Substitutions in a nanobody modelled against a Clostridium DUF4318 domain-containing protein

The target, a DUF4318 domain-containing protein from Clostridium or possibly one domain of it, had the sequence: MKLFRKTFVVELKDSLQYPSANTICDTILKQESNVEFISKEKPVIFKLDNVIYEVKITMARGGYELACKEIK

The starting nanobody had the sequence: QVQLVESGGGLVQAGGSLRLSCVVSGSTISDNLMGWYRQAPGKQRELVAAILPSGNTIYVDSVKGRFTISKDNAKKTVYLQMNSLKPEDTADYFCNLIQLGGNSESVWGQGTQVTVSS

This is the structural model for those sequences.
């Protein structure tokens, strides 16, 4: 049984630039090997471990980050 | 075996409307992720809209407010209502079924062409 993640954060290599859809997809693939993309343009949407996530771009103290939130 | 058949494409003037239908045979649609994708010449196939088993919908930003995905589980049919059409919506439109759970499988229709003239 895999742990369910309702929301999780993926860090950007260059957090000072607003990420393109390509940058988002590449970043997620580097962190998660078992990803199936449903949308590769904004909003970026992917399936991981039978959970569907939508990627939100958020501003954190150190710059932009990717907030992956479950949608159902 | 699962088959998806799209219909409703055609030629329409900018600002016009079309309604696409996708009839599914060989499976239910209630527990599956149903979607519409499109592919313009020389471009990659991209998501347009999706509807989850819950009934929740997803739209790409370029179609929000203009397109509406819906389904009728009893008729095994998925719809895409396309309003305020623009020339950039010109593409081959494909219905997609993704089985959720276990060993995910994706099934595609053969497509229906939408052409929006200026």
């Amino acid at each position: 049984m895999k742990l369910f993640r309702k929301t999780f954060v993926v860090e950007l290599k260059d957090s000072l630039q607003y990420p393109s859809a390509n940058t988002i997809c590449d970043t997620i693939l580097k962190q998660e090997s078992n990803v199936e993309f449903i949308s590769k343009e904004k909003p970026v949407i992917f399936k991981l471990d039978n959970v569907i996530y939508e990627v939100k771009i958020t501003m954190a103290r150190g710059g932009y980050e990717l907030a992956c939130k479950e949608i159902k | 075996q699962v088959q998806l058949v799209e219909s409703g494409g055609g030629l329409v003037q900018a600002g016009g409307s079309l309604r696409l239908s996708c009839v599914v045979s060989g499976s239910t649609i209630s527990d599956n992720l149903m979607g519409w994708y499109r592919q313009a010449p020389g471009k990659q196939r991209e998501l347009v809209a999706a509807i989850l088993p819950s009934g929740n919908t997803i739209y790409v930003d370029s179609v929000k407010g203009r397109f509406t995905i819906s389904k009728d589980n009893a008729k095994k049919t998925v719809y895409l209502q396309m309003n305020s059409l623009k020339p950039e919506d010109t593409a081959d439109y494909f219905c997609n079924l993704i089985q959720l759970g276990g060993n995910s499988e994706s099934v595609w229709g053969q497509g229906t062409q939408v052409t929006v003239s200026s």

Residues are numbered sequentially along each chain, without an antibody numbering scheme. The site combined target strands bearing Ile38, Ser39, Ile45 and Ile52 with loop residues including Ile71 and the last residue, Lys72. The nanobody met it through its framework and all three complementarity-determining regions (CDRs). Every structure and binding change described here was computed, and none was observed experimentally.

Step 1. Leucine 33 to isoleucine in CDR1 was combined with serine 104 to aspartate in CDR3. The leucine had packed against target Ile38, while the serine had only grazed target Lys47. The pair was predicted to diminish binding and was discarded. No reliable pose emerged. Isoleucine branches nearer the backbone and may have fitted less well, but the aspartate could equally have been responsible.

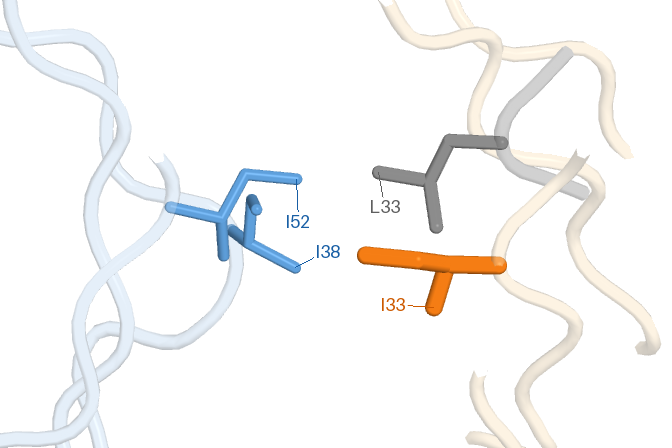
Leucine 33 to isoleucine beside target Ile38 and Ile52, with the old side chain gray, the new one orange and target residues blue. In every panel, a dashed line is a polar contact in that particular model; some don't hold up in repeat predictions, and the text doesn't count them.

Step 2. Leucine 33 to glycine, again at the contact with target Ile38, came with tyrosine 59 to proline in CDR2, where the tyrosine had brushed target Pro43. Predicted binding diminished, and neither was kept. The variant could not be placed with confidence. Glycine removes a hydrophobic side chain and proline can disrupt a strand, so either might explain the loss.

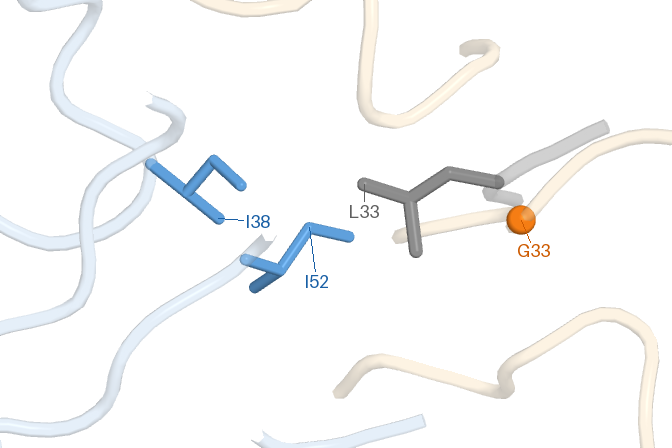
Leucine 33 to glycine, laid onto the earlier pose, with target Ile38 and Ile52.

Step 3. Leucine 33 to alanine was tested alone, shortening the side chain that lay against target Ile38. This was predicted to diminish binding, so the starting design stood. Although the pose was uncertain, the isolated substitution suggested that a methyl group was too small to replace leucine's hydrophobic contact.

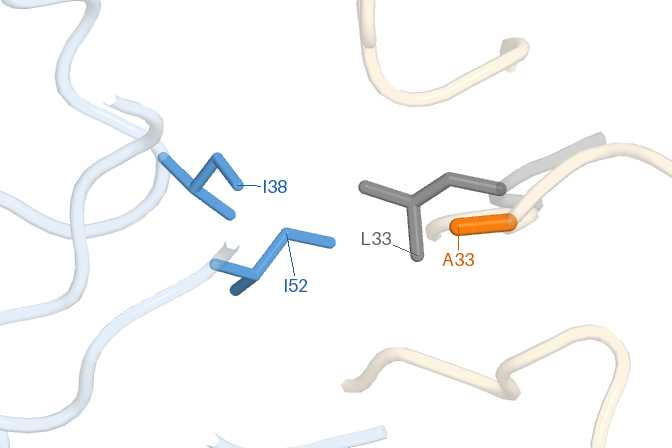
Leucine 33 to alanine, overlaid on the earlier pose, with target Ile38 and Ile52.

Step 4. Two CDR3 substitutions followed, leucine 100 to methionine and glycine 101 to serine. The leucine had rested on target Ile52, and the glycine had lain at the edge of contact with target Asn50. Together they were predicted to boost binding, giving a new best design so far. Both contacts persisted, while the backbones of binder Gln99 and Gly102 gained hydrogen bonds to target Lys47 and Asn50, respectively. The loop may have settled into a better conformation, though the two contributions could not be separated.

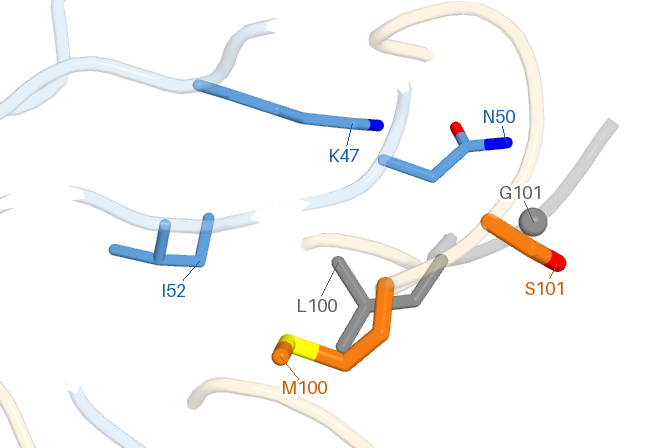
Leucine 100 to methionine and glycine 101 to serine, with target Lys47, Asn50 and Ile52.

Step 5. Leucine 52 to glutamate in CDR2 accompanied serine 104 to tyrosine. In the best design so far, the leucine packed on target Ile71 and Lys72, and the serine hydrogen-bonded to target Glu36. The combination was rejected, being predicted to diminish binding. With no dependable pose, both a charge at a hydrophobic contact and a bulky ring at a small polar one remained possible causes.

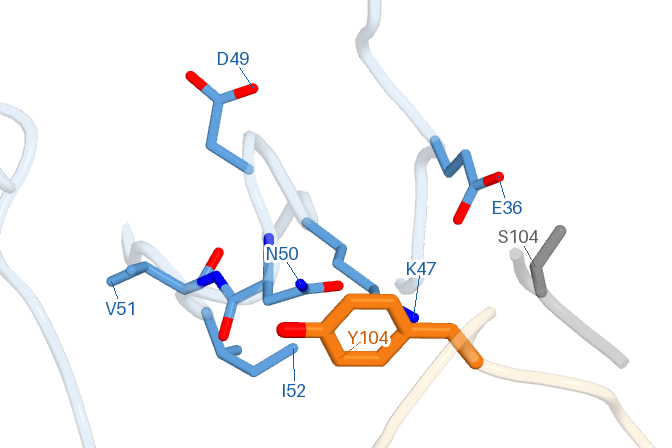
Serine 104 to tyrosine, laid onto the earlier pose, with target Glu36, Lys47, Asp49, Asn50, Val51 and Ile52.

Step 6. Serine 54 to aspartate altered a CDR2 residue that had hydrogen-bonded to the backbone of target Lys72. It was predicted to diminish binding greatly and was dropped. No convincing pose was found. The serine hydroxyl probably donated its hydrogen bond, which a charged aspartate cannot do, and the carboxylate ending the modelled target chain may also have repelled the new charge.

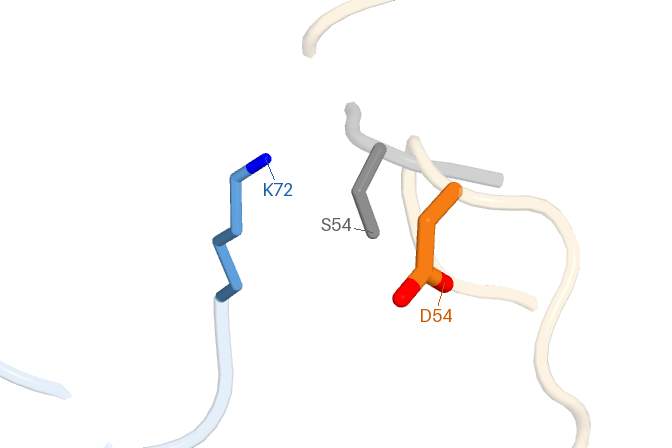
Serine 54 to aspartate beside target Lys72.

Step 7. Leucine 52 to isoleucine and serine 54 to valine changed both the packing on target Ile71 and Lys72 and the residue bonded to the Lys72 backbone. Predicted binding diminished sharply, and the pair was set aside. The pose was again unreliable. Valine, like aspartate, lacks a side-chain donor, although the isoleucine may have shared in the loss.

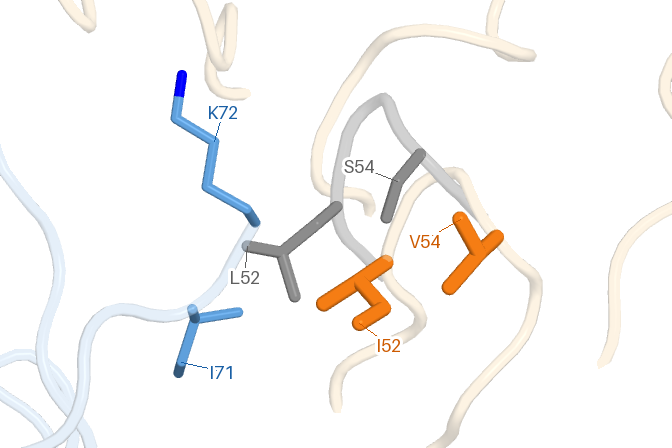
Leucine 52 to isoleucine and serine 54 to valine, with target Ile71 and Lys72.

Step 8. Glutamine 99 to proline replaced a CDR3 residue whose backbone had hydrogen-bonded to target Lys47. The substitution was predicted to boost binding and was carried forward. That bond survived and no new contact appeared, so any benefit may have come from proline stiffening the loop in a suitable shape.

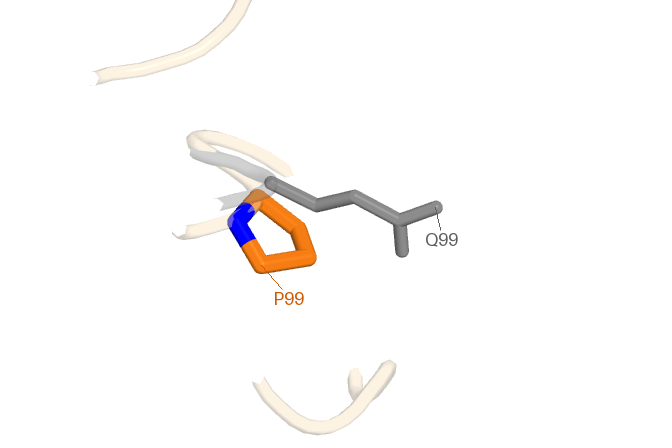
Glutamine 99 to proline, with no target residue near enough to be drawn.

Step 9. Leucine 52 to proline was paired with isoleucine 58 to methionine in CDR2. The leucine had touched target Ile71 and Lys72, and the isoleucine target Ile45 and Ile71. Predicted binding was essentially unchanged, and neither was adopted. Each new residue packed only on Ile71; binder Leu47 lost contact with target Ile38, and binder Asn56 its bond to Lys72. Gains apparently offset this: binder Ser54 formed a backbone-to-backbone bond with Lys72, Met100 packed on that same lysine, and Asn103 bonded to target Asn50.

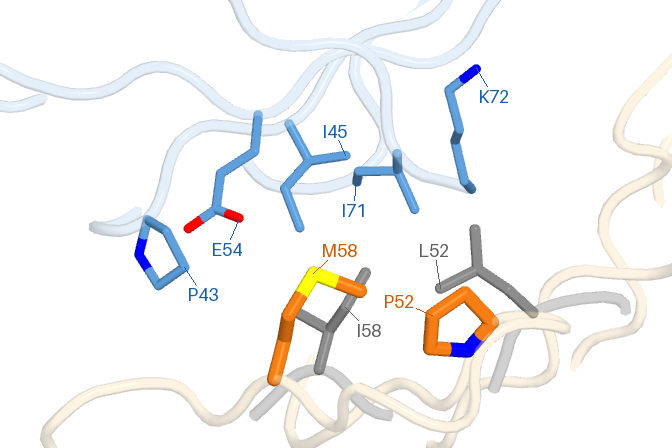
Leucine 52 to proline and isoleucine 58 to methionine, with target Pro43, Ile45, Glu54, Ile71 and Lys72.

Step 10. Leucine 33 to tyrosine enlarged a residue that by then packed on target Ile52. It was predicted to diminish binding markedly, and leucine stayed. No trustworthy pose was obtained. Taken with the alanine result, this suggested a hydrophobic space that needed filling but could not accommodate an aromatic ring.

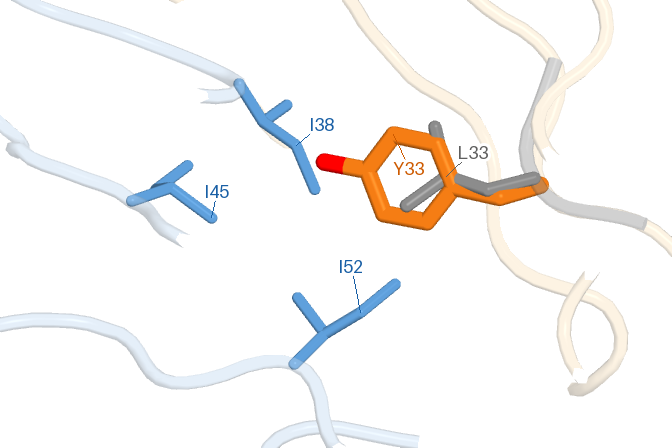
Leucine 33 to tyrosine, with target Ile38, Ile45 and Ile52.

Step 11. Asparagine 56 to aspartate changed another CDR2 residue hydrogen-bonded to the backbone of target Lys72. It left predicted binding about level and was not retained. The aspartate made no stable target contact and binder Ile58 lost its packing on target Ile71, but binder Asp61 gained a backbone-to-backbone bond with target Lys42. A donor thus seemed less necessary at binder position 56 than at 54.

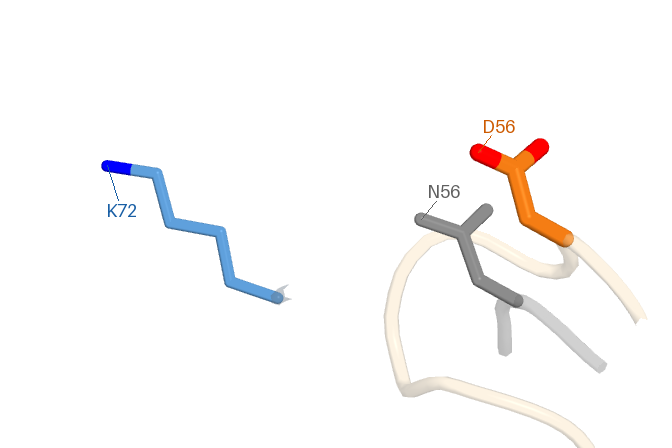
Asparagine 56 to aspartate beside target Lys72.

Step 12. Serine 54 to threonine and asparagine 56 to threonine together replaced both residues bonded to the backbone of target Lys72. A boost in binding was predicted, and this became the best design so far. Both threonines kept those bonds, and Thr54 also packed on Lys72. Binder Leu33 shifted from target Ile52 to Ile38, and binder Asp61 formed the backbone bond with target Lys42. Threonine plausibly suited the site by preserving a donor while offering a methyl group, though neither substitution was tested alone.

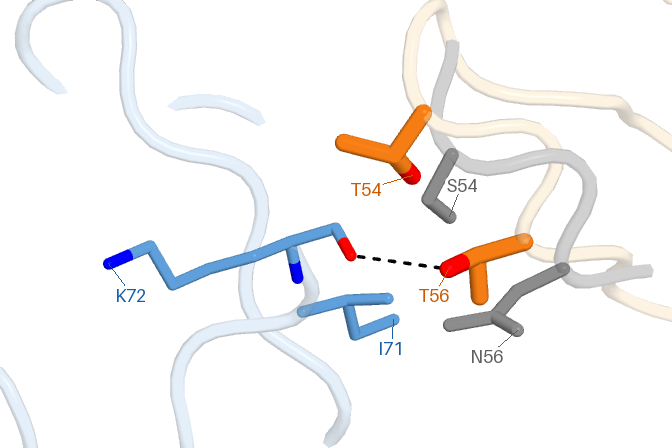
Serine 54 to threonine and asparagine 56 to threonine, with target Ile71 and Lys72.

Step 13. Methionine 100 to leucine restored the original residue at the contact with target Ile52. The reversal was predicted to boost binding and was kept. Leucine packed on the same partner, perhaps at less cost in flexibility. This hinted that Ser101 had supplied the gain in step 4, although the surrounding sequence had since changed.

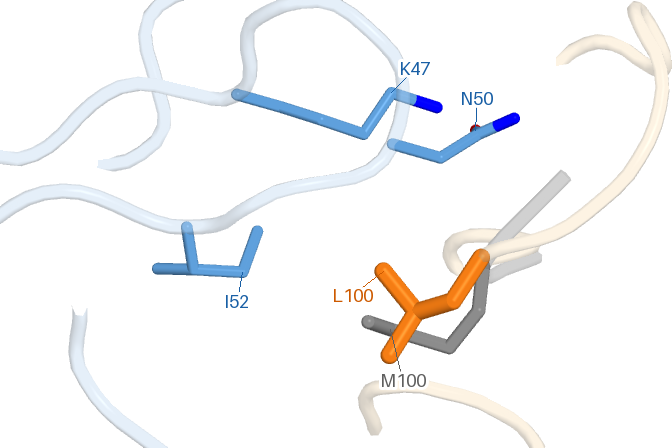
Methionine 100 to leucine, with target Lys47, Asn50 and Ile52.

Step 14. Leucine 52 to valine came with serine 106 to lysine in CDR3. The leucine had spanned target Ile71 and Lys72, whereas the serine had scarcely reached target Glu36. The pair was predicted to diminish binding and went no further. Lys106 formed a salt bridge with Glu36, but Val52 touched only Ile71. Binder Ile98 also lost its packing on target Ile38, and binder Gly102 its bond to target Asn50. These losses apparently outweighed the new charge pair.

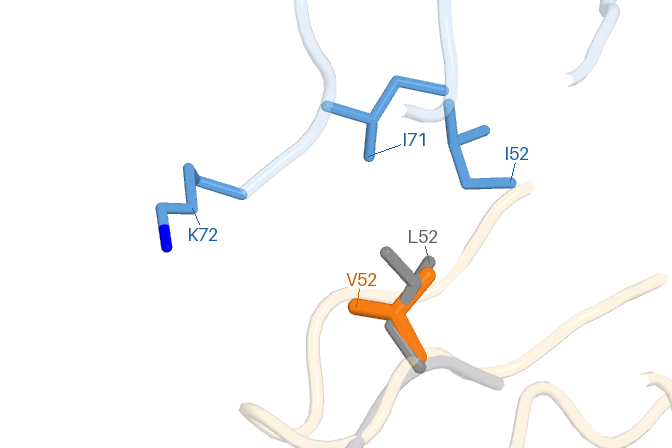
Leucine 52 to valine, with target Ile52, Ile71 and Lys72.

Step 15. Tyrosine 59 to phenylalanine and serine 106 to asparagine altered residues in marginal contact with target Pro43 and Glu36, respectively. Predicted binding received a boost, and both entered the best design so far. Phe59 remained peripheral, whereas Asn106 hydrogen-bonded to Glu36 and binder Ile98 gained packing on target Lys47. The longer reach of asparagine offered a likely explanation, but an effect of phenylalanine could not be excluded.

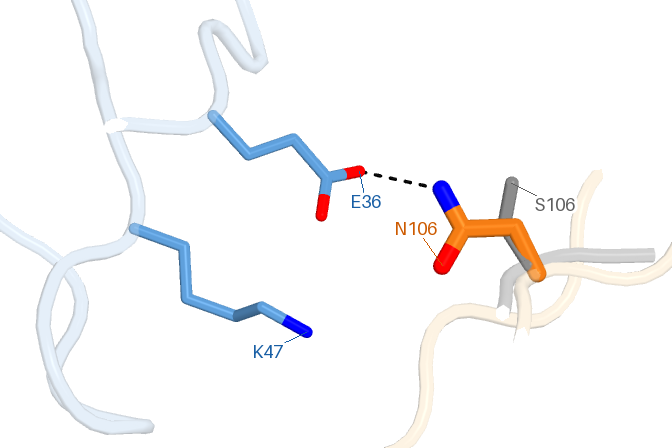
Serine 106 to asparagine, with target Glu36 and Lys47.

Step 16. Isoleucine 58 to arginine was combined with asparagine 106 to arginine. The isoleucine had packed on target Ile45 and Ile71, and the asparagine had bonded to target Glu36. These were predicted to boost binding and were retained. Arg58 preserved both packing contacts and reached target Glu54, lying against it and forming a salt bridge. Arg106 did likewise with Glu36 and hydrogen-bonded to the backbone of target Phe37, although binder Ile98 lost contact with target Lys47. Arginine probably suited both sites because its long chain could pack while its charged tip met a carboxylate.

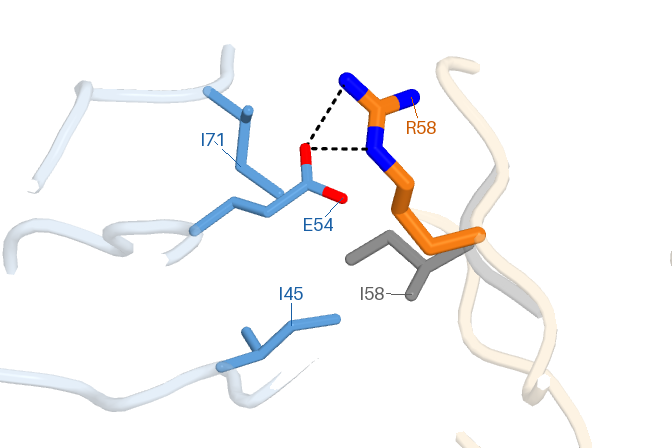
Isoleucine 58 to arginine, with target Ile45, Glu54 and Ile71.

The design from step 16 was the best overall, with a confidently modelled interface and far stronger predicted binding than the starting nanobody. Its sequence was: QVQLVESGGGLVQAGGSLRLSCVVSGSTISDNLMGWYRQAPGKQRELVAAILPTGTTRFVDSVKGRFTISKDNAKKTVYLQMNSLKPEDTADYFCNLIPLSGNSERVWGQGTQVTVSS

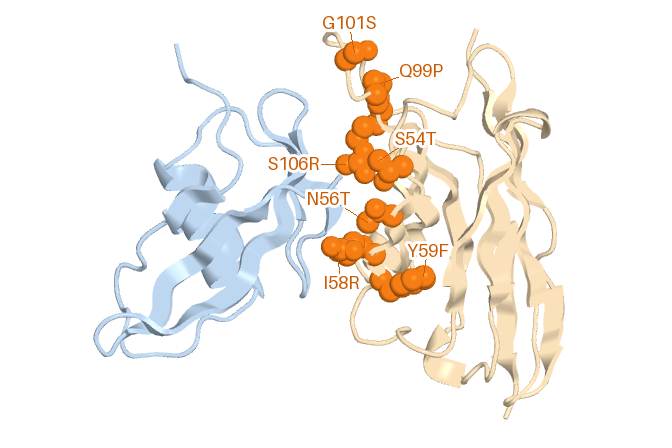
The final complex, with the target pale blue, the binder pale orange and side chains differing from the start shown as orange spheres.

The predictions favored a binder that covered the target's isoleucines with medium-sized aliphatic side chains: Leu33 on Ile38 and Ile52, Leu100 on Ile52, and Leu52 on Ile71 and Lys72. Binder Tyr37 and Leu47, never varied, added framework contacts at target Ile38. Around this core, the predictions favored threonines at binder positions 54 and 56 for the target Lys72 backbone, arginines at 58 and 106 for target Glu54 and Glu36, and a CDR3 containing Pro99 and Ser101, with backbone bonds to target Lys47 and Asn50. They disfavored much smaller or aromatic residues at binder position 33 and the loss of the hydroxyl at 54. Replacing binder Leu52 never brought a predicted gain, though it was only tried alongside other substitutions, and a new salt bridge did not suffice when packing was lost elsewhere.